Researcher: The target is a response regulator receiver protein from Planctomycetota: MASDSDSAMNDSDVISQASGSDDSSPSTGMVVFLSGDLIFASRVRAAATGAGLEFKLAGNLPEQSEHPVRFIVVDLSTRSKVVDGLMADVNQRFPDAQVIAYAPHVQVQRIRDARQHGIPTVLTRGQFNEGLTAMFEQ

The starting design is a 66-residue minibinder: QLYNFEVTDPKTGKTLRYTAKTKNIEVIAKELMKKFKEIFGGEPDEEDMEFLMKALEFIEYVLKNQ

The two are predicted to dock like this:
Amino acid sequence: MASDSDSAMNDSDVISQASGSDDSSPSTGMVVFLSGDLIFASRVRAAATGAGLEFKLAGNLPEQSEHPVRFIVVDLSTRSKVVDGLMADVNQRFPDAQVIAYAPHVQVQRIRDARQHGIPTVLTRGQFNEGLTAMFEQ
Amino acid sequence: QLYNFEVTDPKTGKTLRYTAKTKNIEVIAKELMKKFKEIFGGEPDEEDMEFLMKALEFIEYVLKNQ
């Protein structure tokens, strides 16, 4: 059994992450990422942490948050259906949040549909990836 | 060329054993998701997704530092 090497995963992987990402201050802002993409989830979390924000990965918009939600990011490839009613829910639940969606450039209909549902920023996946490091700064 | 991983979520006790035959992280992510569904019989919930994200980060770190 390889549990000895993976017991470091339980504690040392959590410990090796910057402890600032576990900041429990209720005033710390949050990035909510609506996606099923584990690779991008990790990268979005790193960008959020780099901006001093908490991070939440979810399948649907949360009903409430212990932290002020500053950004809501939607991966249209894995969560395209969430856009129906999303902006109404954001305006009611997290009115200060900036909403950003992205899709691969070839998924033209998903991009068009997100814009038609009022999402203010809709990027290609390439544009999102290029801008991600600085996306949540300020 | 074969890299064996065993990871346990400390919050739920769920354990995944995974053998990586590639360093391609996109392939590994898909295989971890498939393995999770096979072992636990369903879609990961939000806690499980955080666990899988952290497991993938660990695997990527180890593979990059070979």
């Amino acid at each position: 059994m390889a549990s000895d090497s993976d017991s470091a995963m339980n504690d040392s992987d959590v410990i090796s992450q910057a402890s600032g990402s576990d900041d429990s201050s209720p005033s710390t802002g949050m990035v909510v990422f609506l996606s099923g993409d584990l690779i991008f989830a990790s990268r979005v979390r790193a960008a959020a942490t780099g901006a001093g924000l908490e991070f939440k990965l979810a399948g649907n918009l949360p009903e409430q948050s212990e932290h002020p939600v500053r950004f809501i990011v939607v991966d249209l490839s894995t969560r395209s259906k969430v856009v129906d009613g999303l902006m109404a829910d954001v305006n009611q639940r997290f009115p200060d949040a900036q909403v950003i969606a992205y899709a691969p450039h070839v998924q033209v209909q998903r991009i068009r549909d997100a814009r038609q549902h009022g999402i203010p920023t809709v990027l290609t996946r390439g544009q999102f990836n290029e801008g991600l490091t600085a996306m949540f700064e300020q | 060329q074969l890299y064996n991983f065993e990871v346990t979520d400390p919050k739920t006790g769920k354990t995944l054993r995974y053998t990586a035959k590639t360093k391609n992280i996109e392939v590994i992510a898909k295989e971890l998701m498939k393995k999770f569904k096979e072992i636990f019989g369903g879609e990961p919930d939000e806690e499980d997704m955080e666990f899988l994200m952290k497991a993938l980060e660990f695997i990527e770190y180890v593979l990059k530092n070979q």

How does it sit?

Modeller: All structures and outcomes here are computed, and none has been measured. The binder's first helix rests E26 and A29 against target I39. Its second gathers M49, L52, M53 and L56 around target L38, while E57 forms a salt bridge with target R45. Each round mutates the parent, the best binder so far.

Researcher: What does A29D+M53W do?

Modeller: A29 touches target I39, and M53 lies against target L38, R45 and F55. The variant is predicted to bind far worse, and no reliable pose emerges. A charge beside isoleucine or an oversized ring could each be responsible.

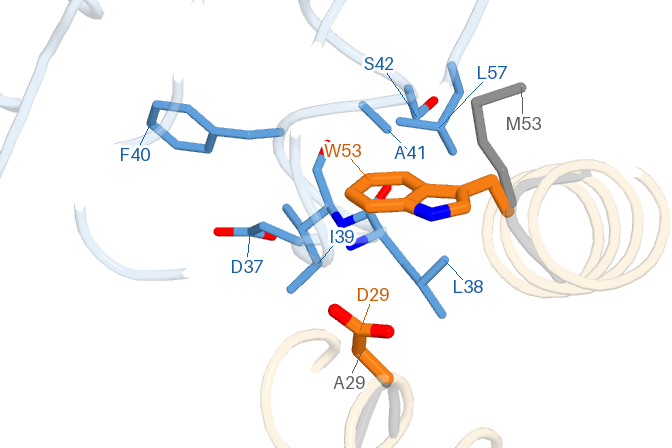
A29D+M53W on the parent's pose near target L38 and I39, with old side chains gray, new ones orange and target residues blue. In every panel, a dashed line is a polar contact in that particular model; the description keeps to bonds found in a majority of the models.

Researcher: And M53K alone?

Modeller: Replacing that same methionine makes the design far less likely to bind, by the model. Its placement is uncertain, but charged lysine probably suits the greasy target L38 and F55 poorly, and target R45 may repel it.

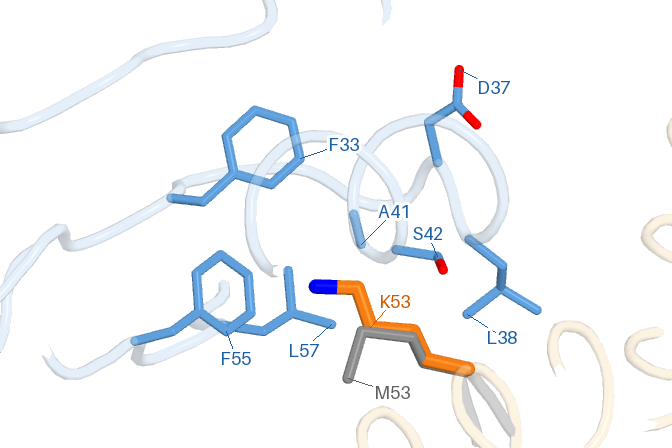
M53K on the parent's pose, near target L38 and F55.

Researcher: What about E50V, on the second helix?

Modeller: E50 only grazes target K56 and L57. This variant is predicted to bind better and becomes the parent. The binder shifts, with valine brushing target L57. A nonpolar neighbor may suit that leucine, though the contact is thin evidence.

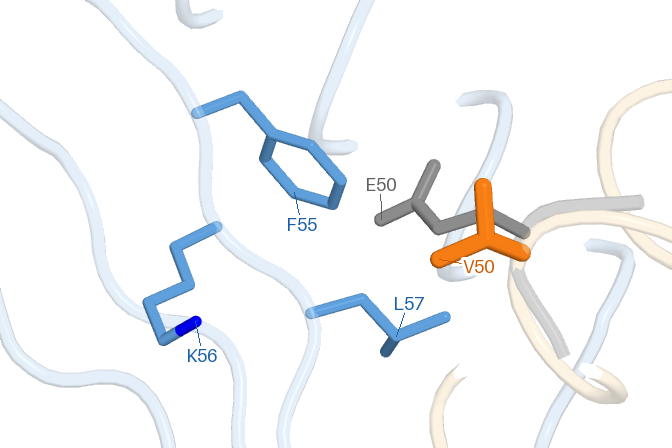
E50V beside target F55, K56 and L57.

Researcher: How does N4E+F5L fare?

Modeller: Both are on the first strand, where N4 skims target D6 and F5 has no lasting partner. The pair is predicted to bind worse. The pose moves, and neither new residue holds the target, so the contacts offer little explanation.

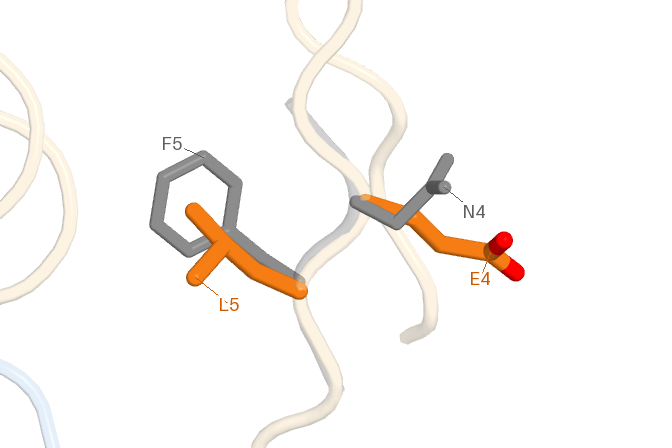
N4E+F5L, with the parent overlaid on the new pose.

Researcher: What does M53K do in this parent?

Modeller: M53 now nestles against target A41, S42, R45 and F55. Again, lysine is predicted to bind far worse. No dependable pose results, consistent with a patch that disfavors positive charge.

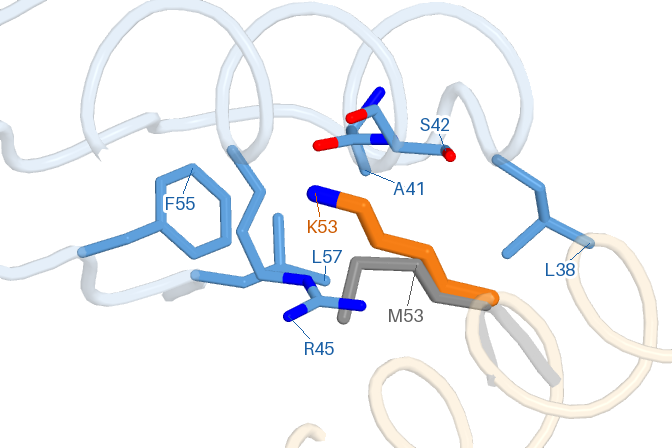
M53K on the parent's pose, among target A41, S42, R45 and F55.

Researcher: And V7A, on the first strand?

Modeller: V7 lightly touches target M9. With alanine the design is more likely to bind, by the model, so V7A is kept. A7 just reaches target D11 in a shifted pose, which hardly explains the gain.

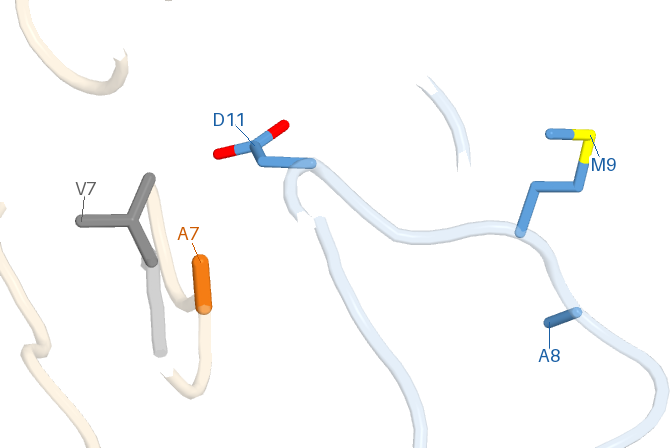
V7A near target A8, M9 and D11.

Researcher: What comes of F5W+E46D?

Modeller: F5 now leans on target D11. E46, on the second helix, touches target A58 and hydrogen-bonds to the backbone of target G59. The combination is predicted to bind far better, and both mutations carry forward. The binder repositions, W5 has no stable target contact, and D46 keeps both of glutamate's interactions. The shorter acid may fit this loop better, or tryptophan may act through the binder's fold; their effects cannot be separated.

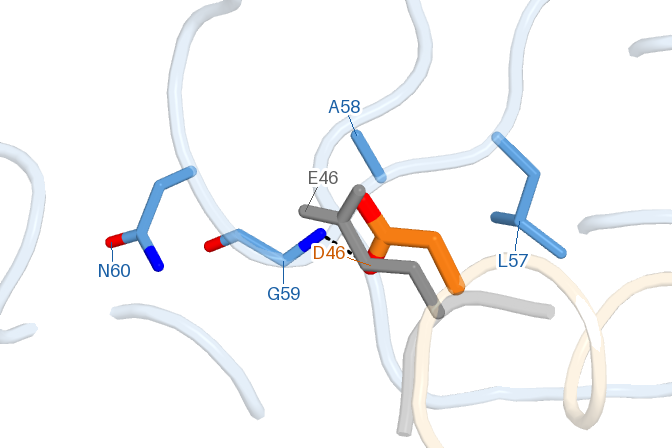
E46D beside target A58 and G59.

Researcher: Then D46S?

Modeller: This replaces the aspartate holding target A58 and G59. By the model, the variant is far less likely to bind, and it cannot be placed reliably. Serine's short, neutral side chain may be a poor substitute for a carboxylate accepting a backbone hydrogen bond.

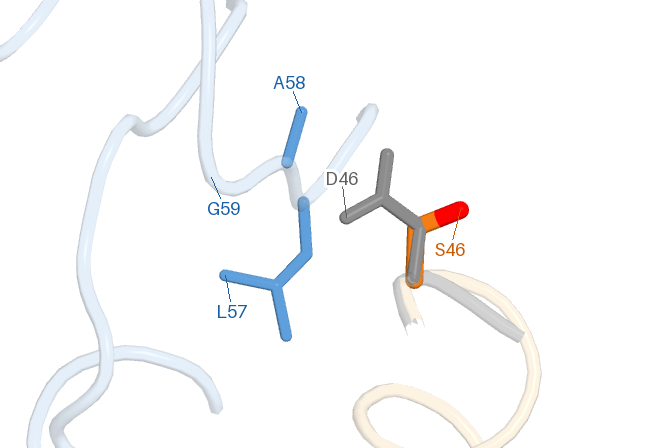
D46S on the parent's pose, by target A58 and G59.

Researcher: What about I25V, on the first helix?

Modeller: I25 sits against target I39. Valine is predicted to bind about as well, and the parent stays. In a shifted pose, V25 meets target S42, E26 makes a salt bridge to target R43, and A29 reaches target L38. Meanwhile D46 releases the loop and M53 leaves target S42, so gains and losses may cancel.

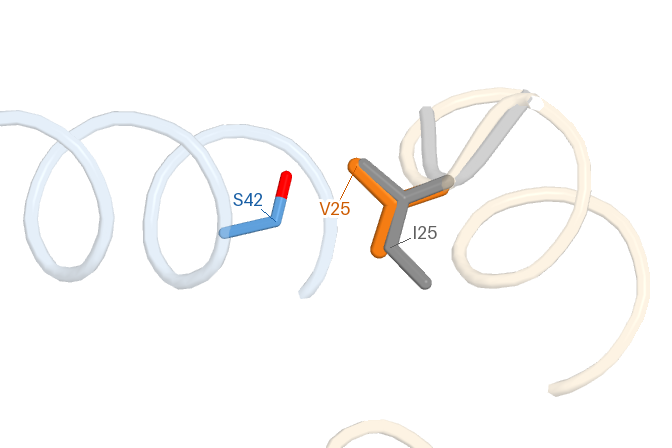
I25V near target S42, with the parent overlaid on the new pose.

Researcher: And its neighbor, E26F?

Modeller: E26 also rests on target I39. The mutant is predicted to bind far worse. Phenylalanine still meets that isoleucine, but the binder moves, perhaps to accommodate the ring. A hydrophobic partner does not guarantee that a greasier residue helps.

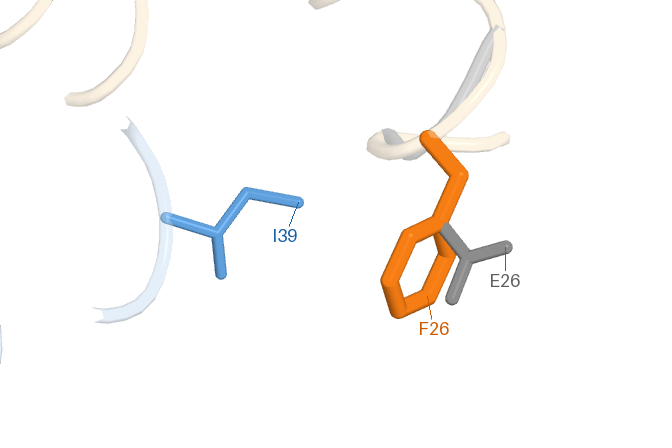
E26F at target I39, with the parent superposed on the new pose.

Researcher: How about I25L+E57Y?

Modeller: I25 touches target I39. E57 lies against target S42, hydrogen-bonds to it and pairs with target R45. Together the mutations leave the design far less likely to bind, by the model. L25 retains its partner, but Y57 merely brushes target S42. As the pose changes, M33 loses target L38 and M53 loses target R45. The missing polar bonds are a plausible cause, though neither mutation is isolated.

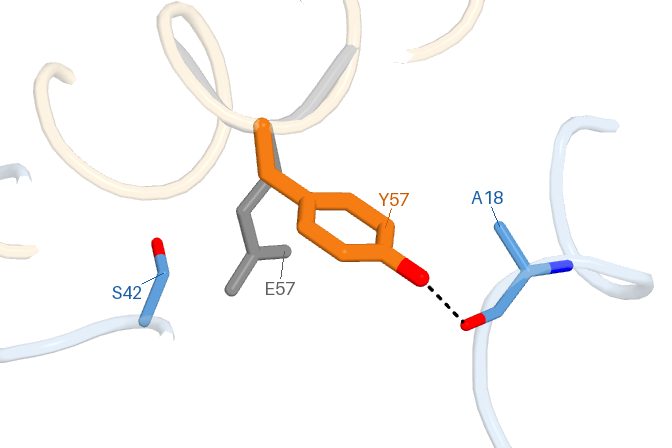
E57Y near target A18 and S42, with the parent overlaid on the new pose.

Researcher: What does E57D do?

Modeller: It shortens the acid that engages target S42 and R45, and is predicted to bind far worse. Both the hydrogen bond and the salt bridge survive, in an altered pose. Keeping them with less reach may pull the helix from its preferred position.

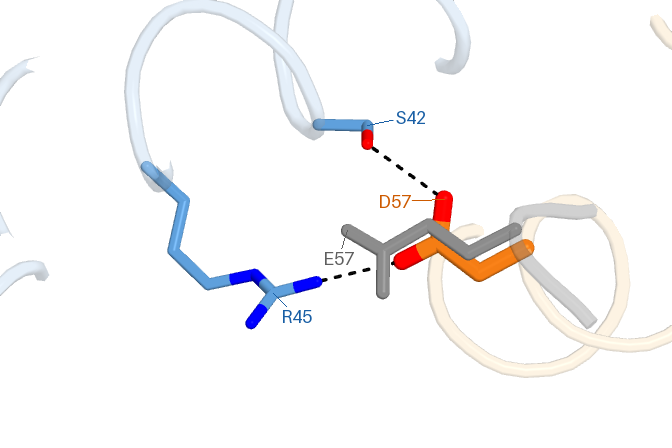
E57D with target S42 and R45.

Researcher: And E26L+L56V?

Modeller: E26 contacts target I39, while L56 spans target L38 and I39. This pair is less likely to bind, by the model. L26 keeps its partner, but V56 reaches only target L38. The binder shifts, M53 gaining target L57 and E57 losing target S42. Thinner packing at 56 or loss of the acid at 26 could be the cost.

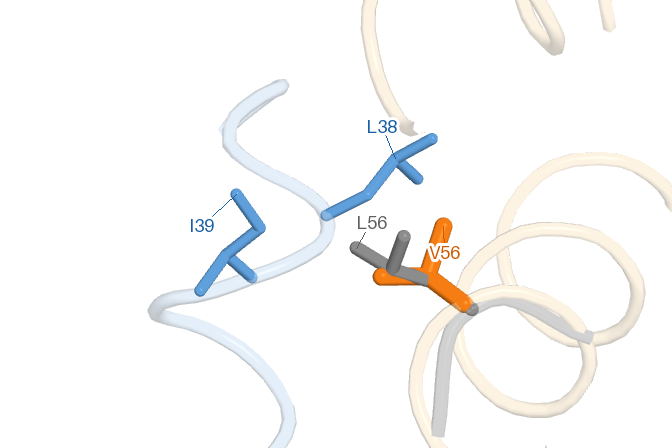
L56V by target L38 and I39, with the parent superposed on the new pose.

Researcher: What happens with I25V+M49Y?

Modeller: I25 meets target I39, and M49 fits against target G36 and L38. The variant is predicted to bind far worse, with no trustworthy pose. Since I25V alone changes little, suspicion falls on tyrosine, whose rigid ring may not fit where flexible methionine does.

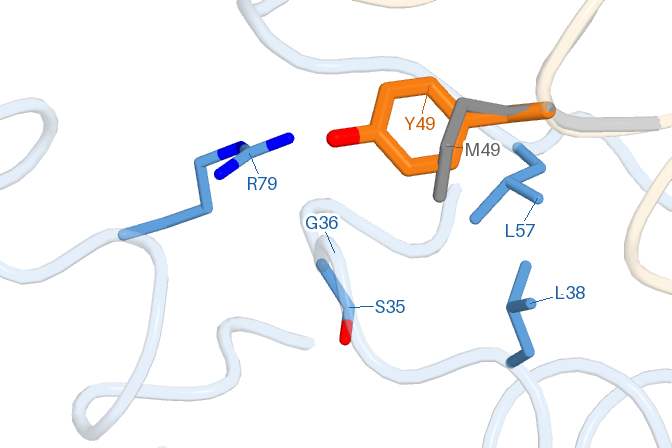
M49Y on the parent's pose, near target G36 and L38.

Researcher: And M53L+E57A?

Modeller: M53 covers target A41, S42, R45 and F55, and E57 bonds to target S42 and R45. By the model, this design is far less likely to bind. L53 trades target R45 for L38 and L57, while A57 scarcely reaches target R45. In the shifted pose, E26 pairs with target R43 and A29 meets target L38, but binder M33, D46 and L56 each lose packing. The new contacts probably cannot repay those losses and glutamate's missing bonds.

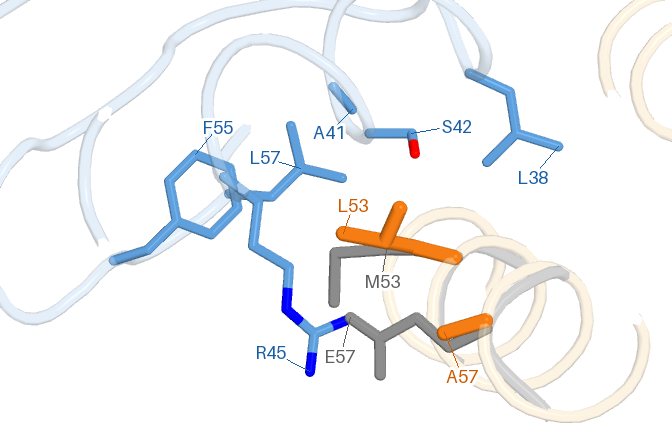
M53L+E57A near target S42, R45 and F55, with the parent overlaid on the new pose.

Researcher: What about A29V+D46V?

Modeller: A29 adjoins target I39, and D46 holds target A58 and G59. The double mutant is predicted to bind far worse and has no convincing pose. Valine's side chain cannot hydrogen-bond to the loop, and extra bulk at 29 may also interfere.

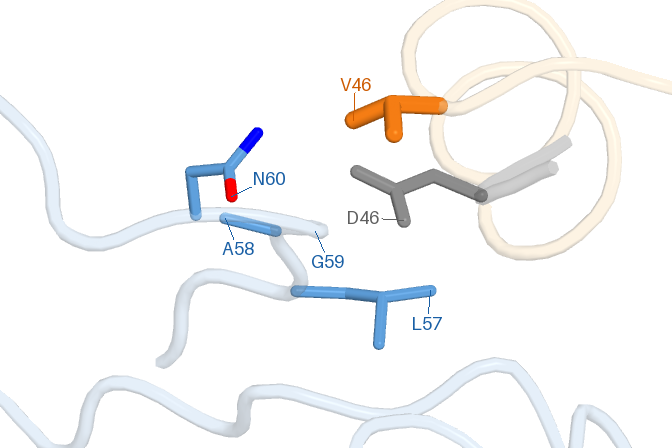
D46V beside target A58 and G59.

Researcher: How does I25M fare?

Modeller: It replaces the branched side chain against target I39, and is predicted to bind worse. The binder moves and methionine only skims that residue, suggesting that a compact, branched shape fits better.

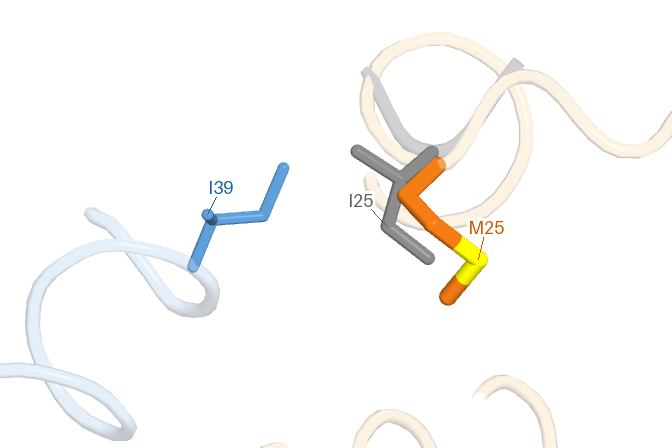
I25M next to target I39.

Researcher: And D46N?

Modeller: The acid at target A58 and G59 becomes an amide. The design is far less likely to bind, by the model, and its pose is unresolved. Asparagine is nearly aspartate's size, so the carboxylate itself probably matters.

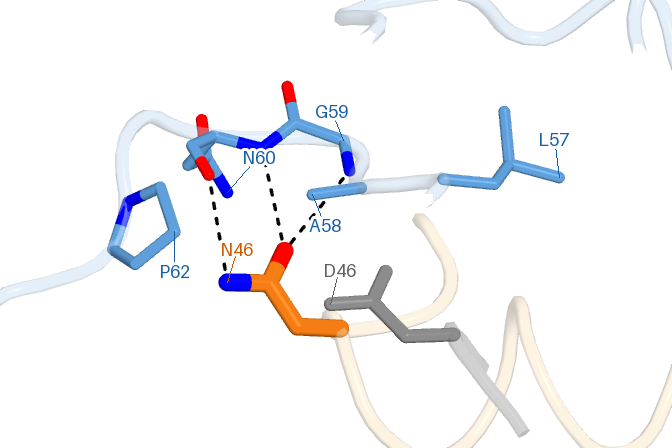
D46N near target A58, G59 and N60.

Researcher: Which design is best overall?

Modeller: The one carrying F5W+V7A+E46D+E50V, which has a confidently modelled interface and is predicted to bind far better than the start: QLYNWEATDPKTGKTLRYTAKTKNIEVIAKELMKKFKEIFGGEPDDEDMVFLMKALEFIEYVLKNQ

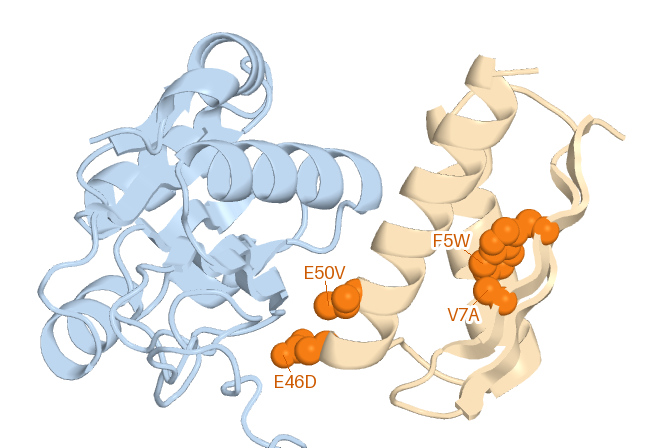
The whole final complex, with the target pale blue, the binder pale orange and side chains changed from the start as orange spheres.

Researcher: What does this target want from a binder?

Modeller: The predictions favor a mostly nonpolar face on two helices: binder I25, E26 and A29 against target I39, and M33, M49, L52 and L56 around target L38. They prefer isoleucine or valine at 25, glutamate at 26, and flexible methionine at 49 and 53, the latter beside target A41, S42, R45 and F55.

Two acids flank that face: binder D46 at the backbone of target G59, and full-length E57 reaching target S42 and R45. Binder W5, A7 and V50 belong to the favored design, though direct contacts say little about why.

The predictions argue against lysine at 53, neutral residues at 46, shortening or removing the acid at 57, and aromatic rings at 26 and probably 49.